Target, a YdhG-like domain-containing protein from Listeriaceae: MTKIPDVTTYILNADEEAQPVMEVLRQIILETIPGLEEKISYNVPFYHYHGQFVGFSAHKQHISFGFGSDVVTAEMRSELEAKGYKLGKGTLQIKFNQAVPVAEIKTILKAKAVLNSEIERTKNNK

Starting binder, a 113-residue nanobody: DVQLVESGGGLVQPGGSLRLSCAASESILRLFALAWYRQGPGEQRELVAVIWSTGNINYADSVKGRFTISRDNAKNMVYLLMSNLRPEDTAVYYCNRGRKAPWGQGTQVTVSS

This is the structural model for those sequences.
């Protein structure tokens, strides 16, 4: 398989119905946390910010947004699930016809950024 | 069923300019990215530039600073203004919504002295 060189190519190679959700996710990620490194890791869009940060991937019927750490409160999980979003331990699924939950994703990004910065600071002080 | 038609290609001297046009049969610009690709003889199609539905733009490194993508939503048009053309820019140019969407006939650009 030809290796995908960048996030732009990843999105444009996907099925058409997947592209709008990924466009919005990419925009939210880059705008919310300045200074991110954007790359392809594990064959998907992946972001670095004081360590491994977030990523997303296209699947047959949804986009998976992955943040890897439990930065979602029980209250936010309950609210998102009541709105019809599917969540795993460190992932949020967005169907191609669902609205992107912009406010909740910004909250997750900011919480993860704080967590990554605190882990790096603690590691550097030891 | 959206159709995209490329036009504006031609023969140009090195250092010259051309503007390519991509006409859409209906208003699709708010729903999809539109991208320019090119394919030189015996080569694979390569991405040149994309304008996203949000208005954000990305360029291939090989054309950055020389090519400008733009759109006019009222006319259902996307443009590629190519400046300071080089022989290496010789290719058939295509506009498309993404790699999996149907391809048009493209428009030939030839840069030769």
């Amino acid at each position: 398989m030809t290796k995908i060189p960048d996030v732009t190519t990843y999105i444009l190679n996907a099925d058409e119905e997947a592209q709008p959700v990924m466009e919005v996710l990419r925009q939210i990620i880059l705008e919310t946390i300045p200074g991110l490194e954007e790359k392809i890791s594990y064959n998907v869009p992946f972001y670095h910010y004081h360590g491994q940060f977030v990523g997303f991937s296209a699947h047959k019927q949804h986009i998976s947004f992955g943040f890897g750490s439990d930065v979602v409160t029980a209250e936010m999980r309950s609210e998102l699930e009541a709105k019809g979003y599917k969540l795993g331990k460190g992932t949020l699924q967005i169907k191609f016809n669902q609205a992107v939950p912009v406010a909740e994703i910004k909250t997750i990004l900011k919480a993860k950024a704080v967590l990554n910065s605190e882990i790096e600071r603690t590691k550097n002080n030891k | 069923d959206v159709q995209l038609v490329e036009s504006g290609g031609g023969l140009v001297q090195p250092g010259g300019s051309l503007r390519l046009s991509c006409a859409a049969s209906e208003s699709i610009l708010r729903l999809f990215a539109l991208a320019w690709y090119r394919q030189g003889p015996g080569e694979q199609r390569e991405l040149v530039a994309v304008i996203w539905s949000t208005g954000n733009i990305n360029y291939a490194d090989s054309v950055k600073g020389r090519f400008t993508i733009s759109r006019d939503n009222a006319k259902n048009m996307v443009y590629l203004l190519m400046s300071n053309l080089r022989p290496e820019d010789t290719a058939v140019y295509y506009c498309n919504r993404g790699r999996k969407a149907p391809w048009g006939q493209g428009t030939q650009v030839t840069v030769s002295s």

The site was a largely helical stretch near the target's N-terminus, where Thr8, Ile11 and Leu12 formed a modest nonpolar patch amid the charges of Asp15, Glu16, Glu23 and Arg26. The binder covered the patch with framework Leu47 and CDR2 Val50 and Trp52, while its CDR3 residues Arg97 and Lys100 formed salt bridges to target Glu16 and Asp15, respectively. Numbering is sequential along each chain and follows no antibody scheme.

All structures were modeled, and the binding effects estimated from them have not been tested by experiment.

## Variant 1: Phe32→Asn and Thr54→Ser

The first variant combined Phe32→Asn in CDR1 with Thr54→Ser in CDR2. The phenylalanine had only grazed target Glu16 and Glu23, and the threonine had been similarly peripheral to Glu23 and Gln27.

Computed binding went up, and this became the parent sequence. Asn32 hydrogen-bonded to target Gln19 and the backbone of Glu16 and lay against Gln19 and Pro20, while Ser54 hydrogen-bonded to Glu23. Compact polar groups probably suited this polar edge of the site, although the gain could not be assigned to either substitution alone.

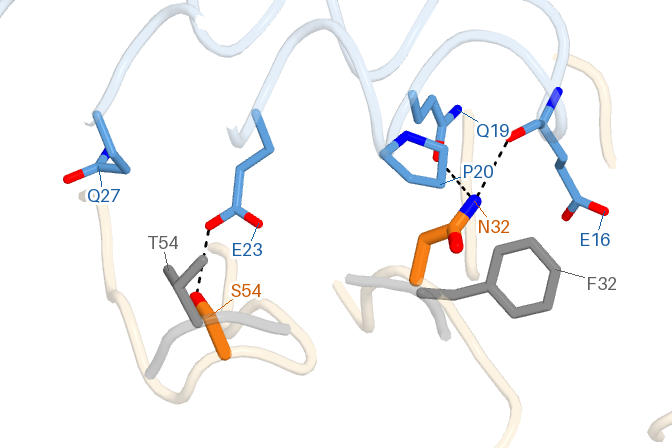
Phe32→Asn and Thr54→Ser, with old side chains in gray, new ones in orange, and target Glu16, Gln19, Pro20, Glu23 and Gln27 in blue. Dashes in these pictures mark polar contacts in a single prediction; some don't hold up in repeat predictions, and the text doesn't count them.

## Variant 2: Val50→Tyr and Asn56→Arg

Both Val50→Tyr and Asn56→Arg fell in CDR2. The valine had rested on target Leu12, and the asparagine had hydrogen-bonded to target Glu23.

The variant was predicted to bind much worse and was dropped. It could not be placed reliably on the target, so there were no new contacts to read. Tyrosine may have crowded Leu12, or arginine may have been too long for the spot beside Glu23 despite its complementary charge.

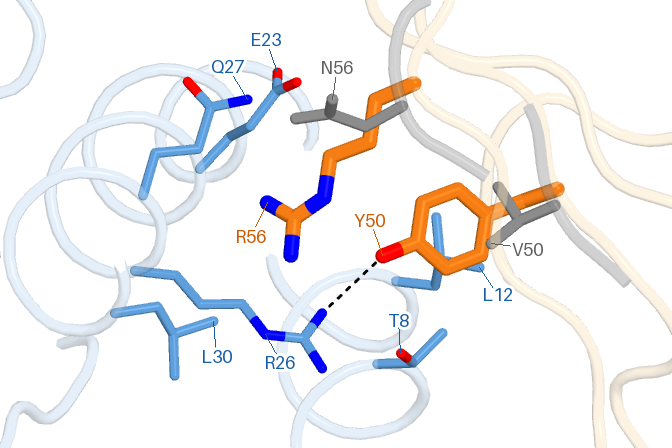
Val50→Tyr and Asn56→Arg, shown with target Thr8, Leu12, Glu23, Arg26, Gln27 and Leu30.

## Variant 3: Val50→Ala

Val50→Ala trimmed the same CDR2 side chain, which sat against target Leu12, to a methyl group.

This was superior by the score and joined Asn32 and Ser54 in the parent sequence. Ala50 only brushed target Thr8 and Leu12, so its own contacts did not explain the gain. Less bulk here may have let the neighboring binder residues settle more comfortably around Leu12.

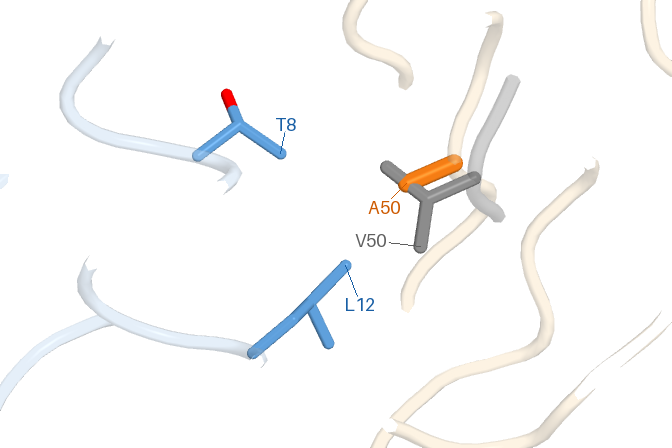
Val50→Ala beside target Thr8 and Leu12.

## Variant 4: Asn58→Met

In CDR2, Asn58→Met replaced a residue that lay against target Thr8 and hydrogen-bonded to Arg26.

Computed binding fell sharply, and Asn58 stayed. No dependable model of the complex emerged. Methionine is longer and lacks the amide oxygen that accepts a hydrogen bond from arginine, which likely made it a poor partner for Arg26.

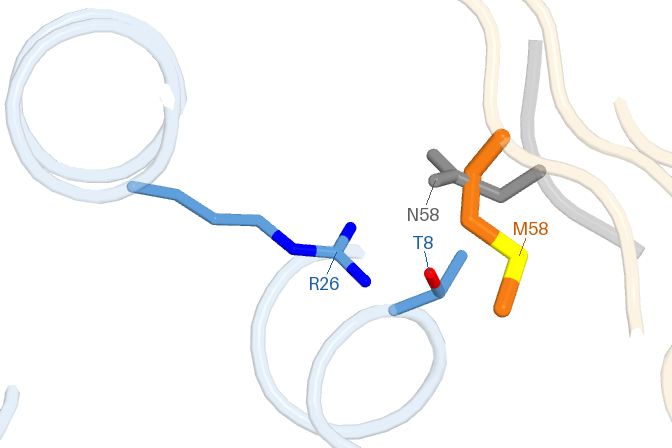
Asn58→Met with target Thr8 and Arg26.

## Variant 5: Asn32→His

Asn32→His put a polar ring into CDR1, where the asparagine had hydrogen-bonded to target Gln19 and the Glu16 backbone while touching Pro20.

The variant was inferior by the score and was not kept. His32 leaned on Glu16 and hydrogen-bonded to it, and binder Trp52 picked up contact with target Thr8, but the histidine engaged neither Gln19 nor Pro20. The ring apparently could not bridge these neighbors as the amide had.

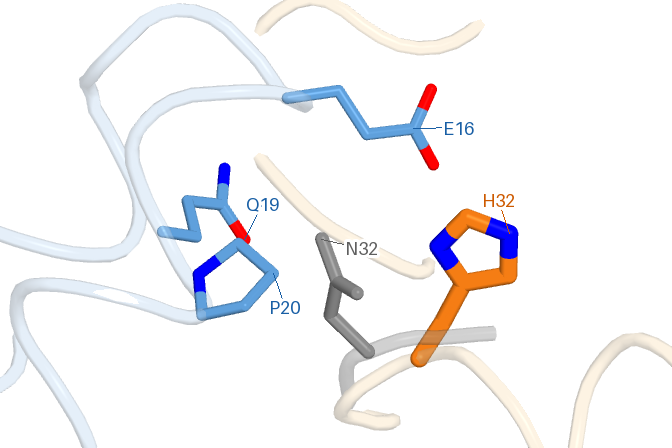
Asn32→His near target Glu16, Gln19 and Pro20.

## Variant 6: Ser54→Pro and Gly98→Asp

Ser54→Pro in CDR2 came with Gly98→Asp in CDR3. The serine had hydrogen-bonded to target Glu23, whereas the glycine scarcely reached target Leu12.

The pair was predicted to bind far worse, leaving the parent sequence unchanged. The nanobody adopted a different orientation, in which Pro54 had no consistent partner. Asp98 formed a salt bridge with target Lys39, a hydrogen bond with Ser41 and a backbone hydrogen bond with Tyr42, against which it also rested. Losing the hydroxyl, or placing a charge beside nonpolar Leu12, could have disfavored the original arrangement, and the attractive-looking new contacts did not make up for it.

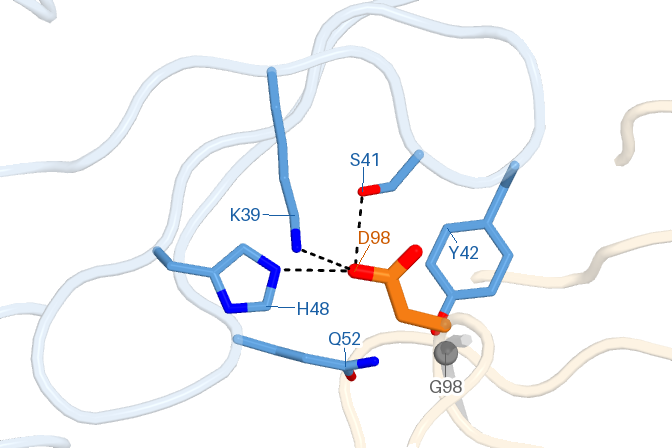
Gly98→Asp with target Lys39, Ser41, Tyr42, His48 and Gln52, the old binder superposed on the new pose.

## Variant 7: Asn56→Ser

Asn56→Ser shortened a CDR2 side chain that, in the current parent sequence, hydrogen-bonded to target Glu23 and Gln27.

Computed binding was essentially unchanged, and Asn56 was retained. Ser56 made only glancing contact with those residues. The asparagine's hydrogen bonds therefore seemed to add little, as often happens where water can satisfy the same groups.

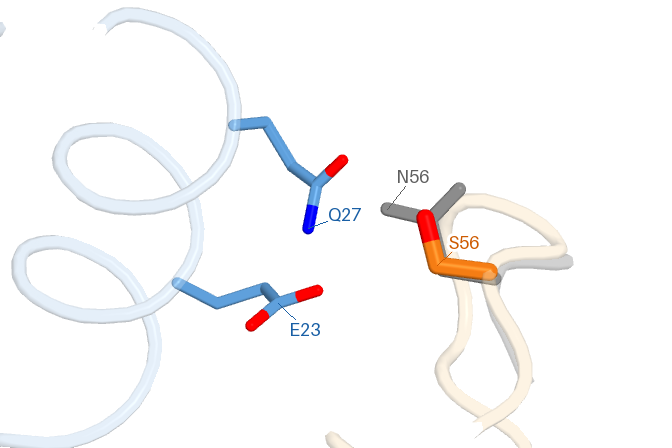
Asn56→Ser next to target Glu23 and Gln27.

## Variant 8: Trp52→His

Trp52→His exchanged one aromatic ring system for another in CDR2. The tryptophan had stretched across target Ile11, Leu12 and Glu23.

By the score this was greatly inferior, so Trp52 remained. The modeling gave no trustworthy binding position. Histidine, being smaller and more polar, probably could not cover the nonpolar patch as the indole did.

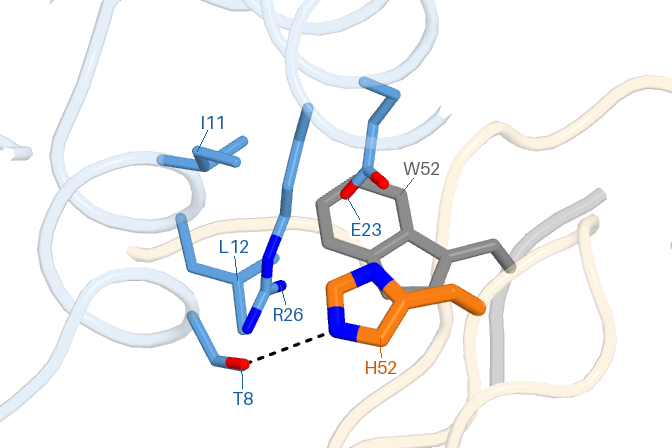
Trp52→His with target Thr8, Ile11, Leu12, Glu23 and Arg26.

## Variant 9: Asn32→Pro and Ala33→Pro

Asn32→Pro and Ala33→Pro placed consecutive prolines in CDR1. The asparagine had engaged target Glu16, Gln19 and Pro20, and the alanine had just reached Leu12.

Computed binding dropped steeply, and neither substitution was carried forward. Pro33 sat against Leu12, but Pro32 had no persistent target contact. In CDR2, Trp52 gained contact with target Thr8, and Ser53 hydrogen-bonded to target Glu23 in place of Asn56. Loss of the position 32 amide was a plausible cause, though the prolines may also have distorted the loop.

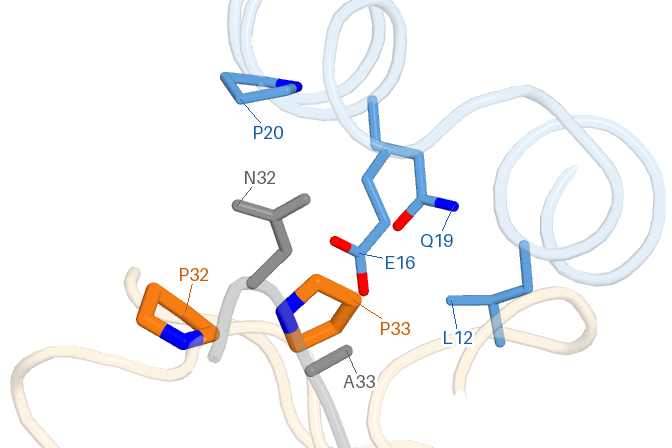
Asn32→Pro and Ala33→Pro alongside target Leu12, Glu16, Gln19 and Pro20.

## Variant 10: Arg99→Tyr

Arg99→Tyr removed a positive charge from CDR3. The arginine had lain against target Asn13, with its backbone hydrogen-bonded to that of Leu12.

The variant was predicted to bind about as well as the parent sequence, which kept Arg99. Tyr99 reproduced the same interactions. A main-chain hydrogen bond needs no particular side chain, which may have contributed to the tolerance.

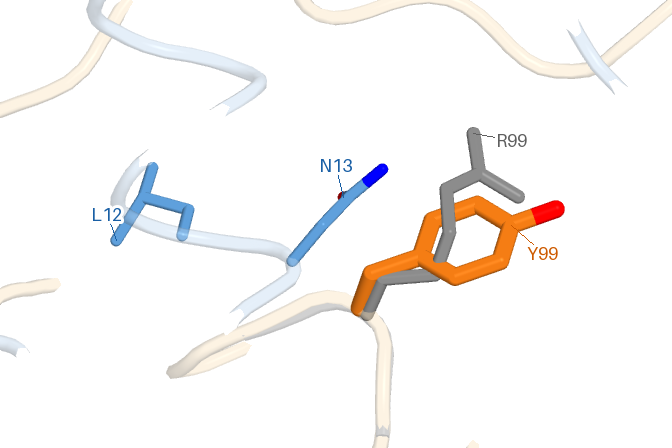
Arg99→Tyr beside target Leu12 and Asn13.

## Variant 11: Asn56→Asp and Asn58→Gly

Asn56→Asp and Asn58→Gly were made together in CDR2. Asn56 had hydrogen-bonded to target Glu23 and Gln27, while Asn58 had touched target Thr8 and hydrogen-bonded to Arg26.

The combination was far inferior by the score and was discarded. Its placement on the target was uncertain. Aspartate could have been repelled by Glu23, and glycine left no side chain for Arg26. The latter idea agreed with Asn58→Met, but the two effects could not be separated.

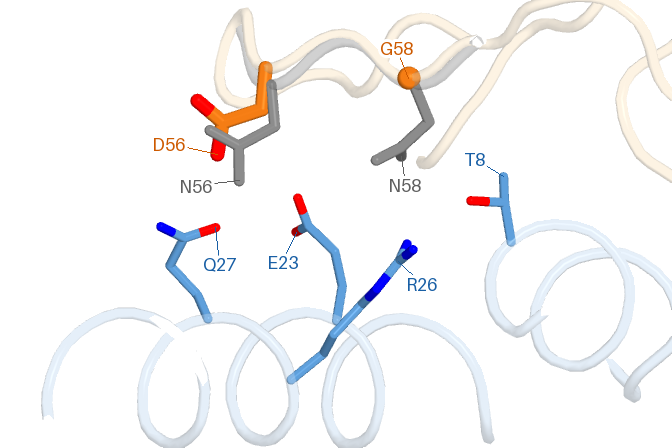
Asn56→Asp and Asn58→Gly with target Thr8, Glu23, Arg26 and Gln27, the variant superposed on the earlier design's pose.

## Variant 12: Gly98→Pro

Gly98→Pro constrained the CDR3 backbone at a residue that had only skimmed target Leu12.

Computed binding went down, and Gly98 stayed. Pro98 made fuller contact with Leu12, but binder Arg99 gave up its backbone hydrogen bond to that residue, instead bonding to the target's Asn13 backbone and pairing with Asp15. Binder Lys100 lost both Ala14 and its salt bridge to Asp15. Proline may have forced a less favorable loop shape, although the exchanged contacts alone did not establish the cause.

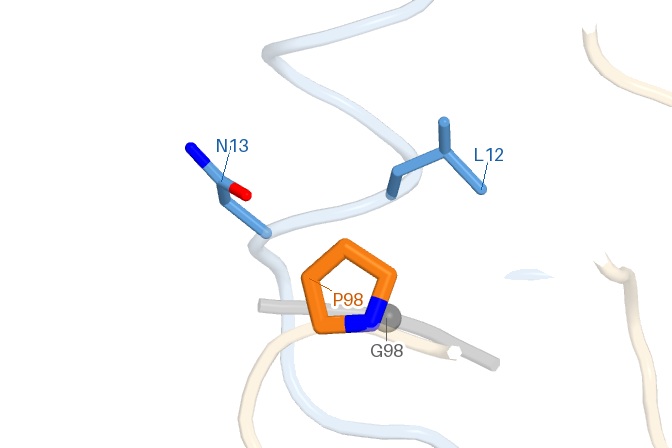
Gly98→Pro near target Leu12 and Asn13.

## Variant 13: Ala33→Leu

Ala33→Leu enlarged a CDR1 side chain that had been in marginal contact with target Leu12.

It was predicted to bind much worse and was set aside. No well-defined complex was obtained. There may have been too little room for leucine, either against the target or among the nanobody's own loops, since a light contact need not imply a cavity.

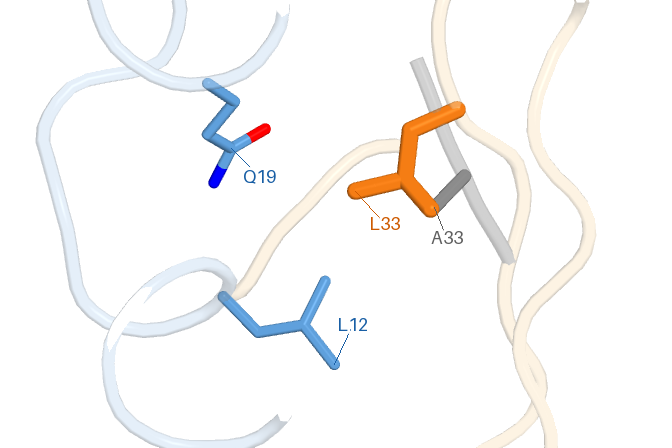
Ala33→Leu with target Leu12 and Gln19.

## Variant 14: Ala50→Met

Ala50→Met introduced a long, flexible side chain in CDR2, where alanine had lightly touched target Thr8 and Leu12.

A large fall in computed binding followed, and the parent sequence kept Ala50. The nanobody docked differently, with Met50 against target Pro20. Together with alanine's advantage over valine, and consistent with the tyrosine-containing variant, this suggested that the original orientation left little space at position 50.

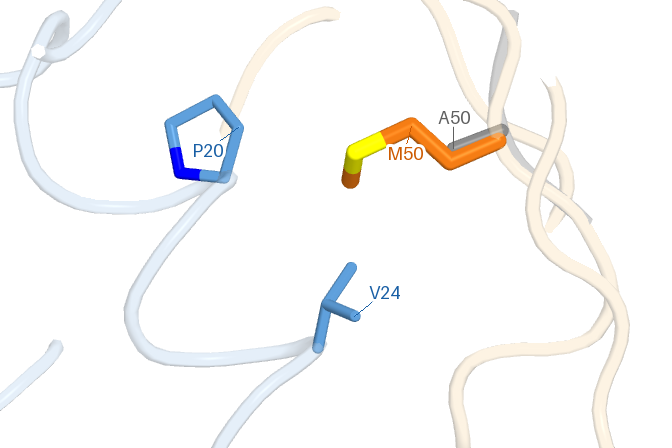
Ala50→Met with target Pro20 and Val24, the old binder superposed on the new pose.

## Variant 15: Asn32→Arg

Asn32→Arg brought a positive charge to CDR1, replacing the amide that linked target Gln19 and the Glu16 backbone beside Pro20.

This variant was far inferior by the score and was not adopted. Arg32 kept the hydrogen bond to the Glu16 backbone and lay along Glu16 and Pro20, but formed no salt bridge and no bond to Gln19. Binder Lys100 also lost contact with target Ala14. As with histidine, the missing Gln19 interaction suggested that this position depended on the asparagine's size and geometry.

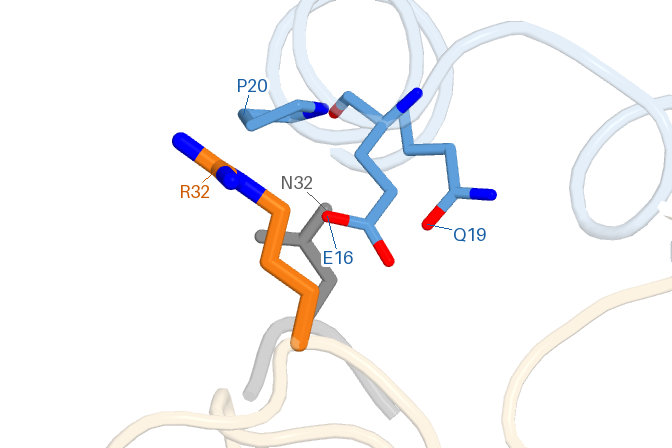
Asn32→Arg next to target Glu16, Gln19 and Pro20.

## Variant 16: Arg99→Thr

Arg99→Thr put a short, branched residue in CDR3, where arginine had contacted target Asn13 and shared a main-chain hydrogen bond with Leu12.

Computed binding held roughly level, and the parent sequence stood. Thr99 hydrogen-bonded to Asn13 through backbone and side chain, without the bond to Leu12. In the framework, Tyr37 gained a hydrogen bond to target Thr9, and Leu47 traded target Leu12 for Asp6. Binder Lys100 left Ala14 and Asp15 for the Asn13 backbone. The gains may have offset the losses, which implied that these CDR3 contacts were replaceable.

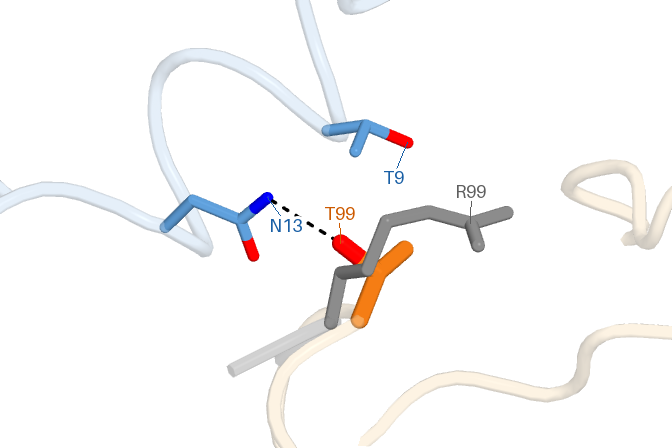
Arg99→Thr with target Thr9 and Asn13, the old binder superposed on the new pose.

## The final design and what the target favored

The best design was variant 3: DVQLVESGGGLVQPGGSLRLSCAASESILRLNALAWYRQGPGEQRELVAAIWSSGNINYADSVKGRFTISRDNAKNMVYLLMSNLRPEDTAVYYCNRGRKAPWGQGTQVTVSS

It carried Phe32→Asn, Val50→Ala and Thr54→Ser, had a confidently modeled interface, and was predicted to bind far better than the starting nanobody.

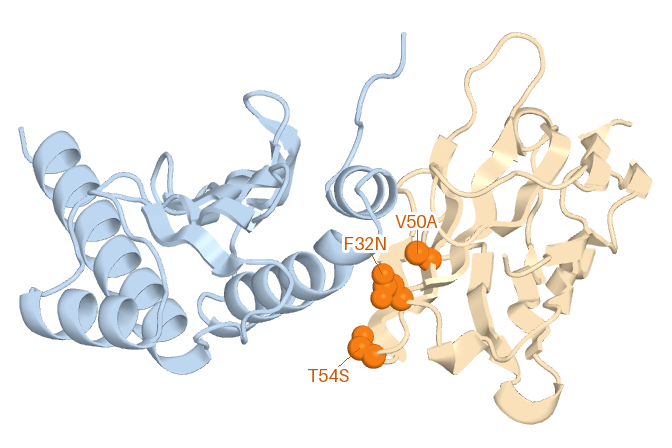
The whole final complex, with the target in pale blue, the binder in pale orange and the side chains that differ from the start as orange spheres.

The predictions favored a binder that covered the target's Thr8, Ile11 and Leu12 patch with a broad aromatic at position 52, accompanied by Leu47, and kept its nearby residues small: alanine at 33 and 50, and glycine at 98. Around that center they favored short polar side chains, particularly Asn32 facing target Gln19 and the Glu16 backbone, and Asn58 facing target Arg26. Binder Ser54 hydrogen-bonded to target Glu23 but was never varied alone. Binder Arg97 and Lys100 matched target Glu16 and Asp15, although, like Leu47, they were never substituted.

There was latitude at binder position 56, which accepted serine, and at 99, which accepted tyrosine or threonine. The predictions argued against added bulk at 33 or 50, a smaller polar ring at 52, and replacing the amides at 32 or 58. Every variant that introduced a proline or an aspartate into the binding loops also had lower computed binding, though only Gly98→Pro was tested in isolation.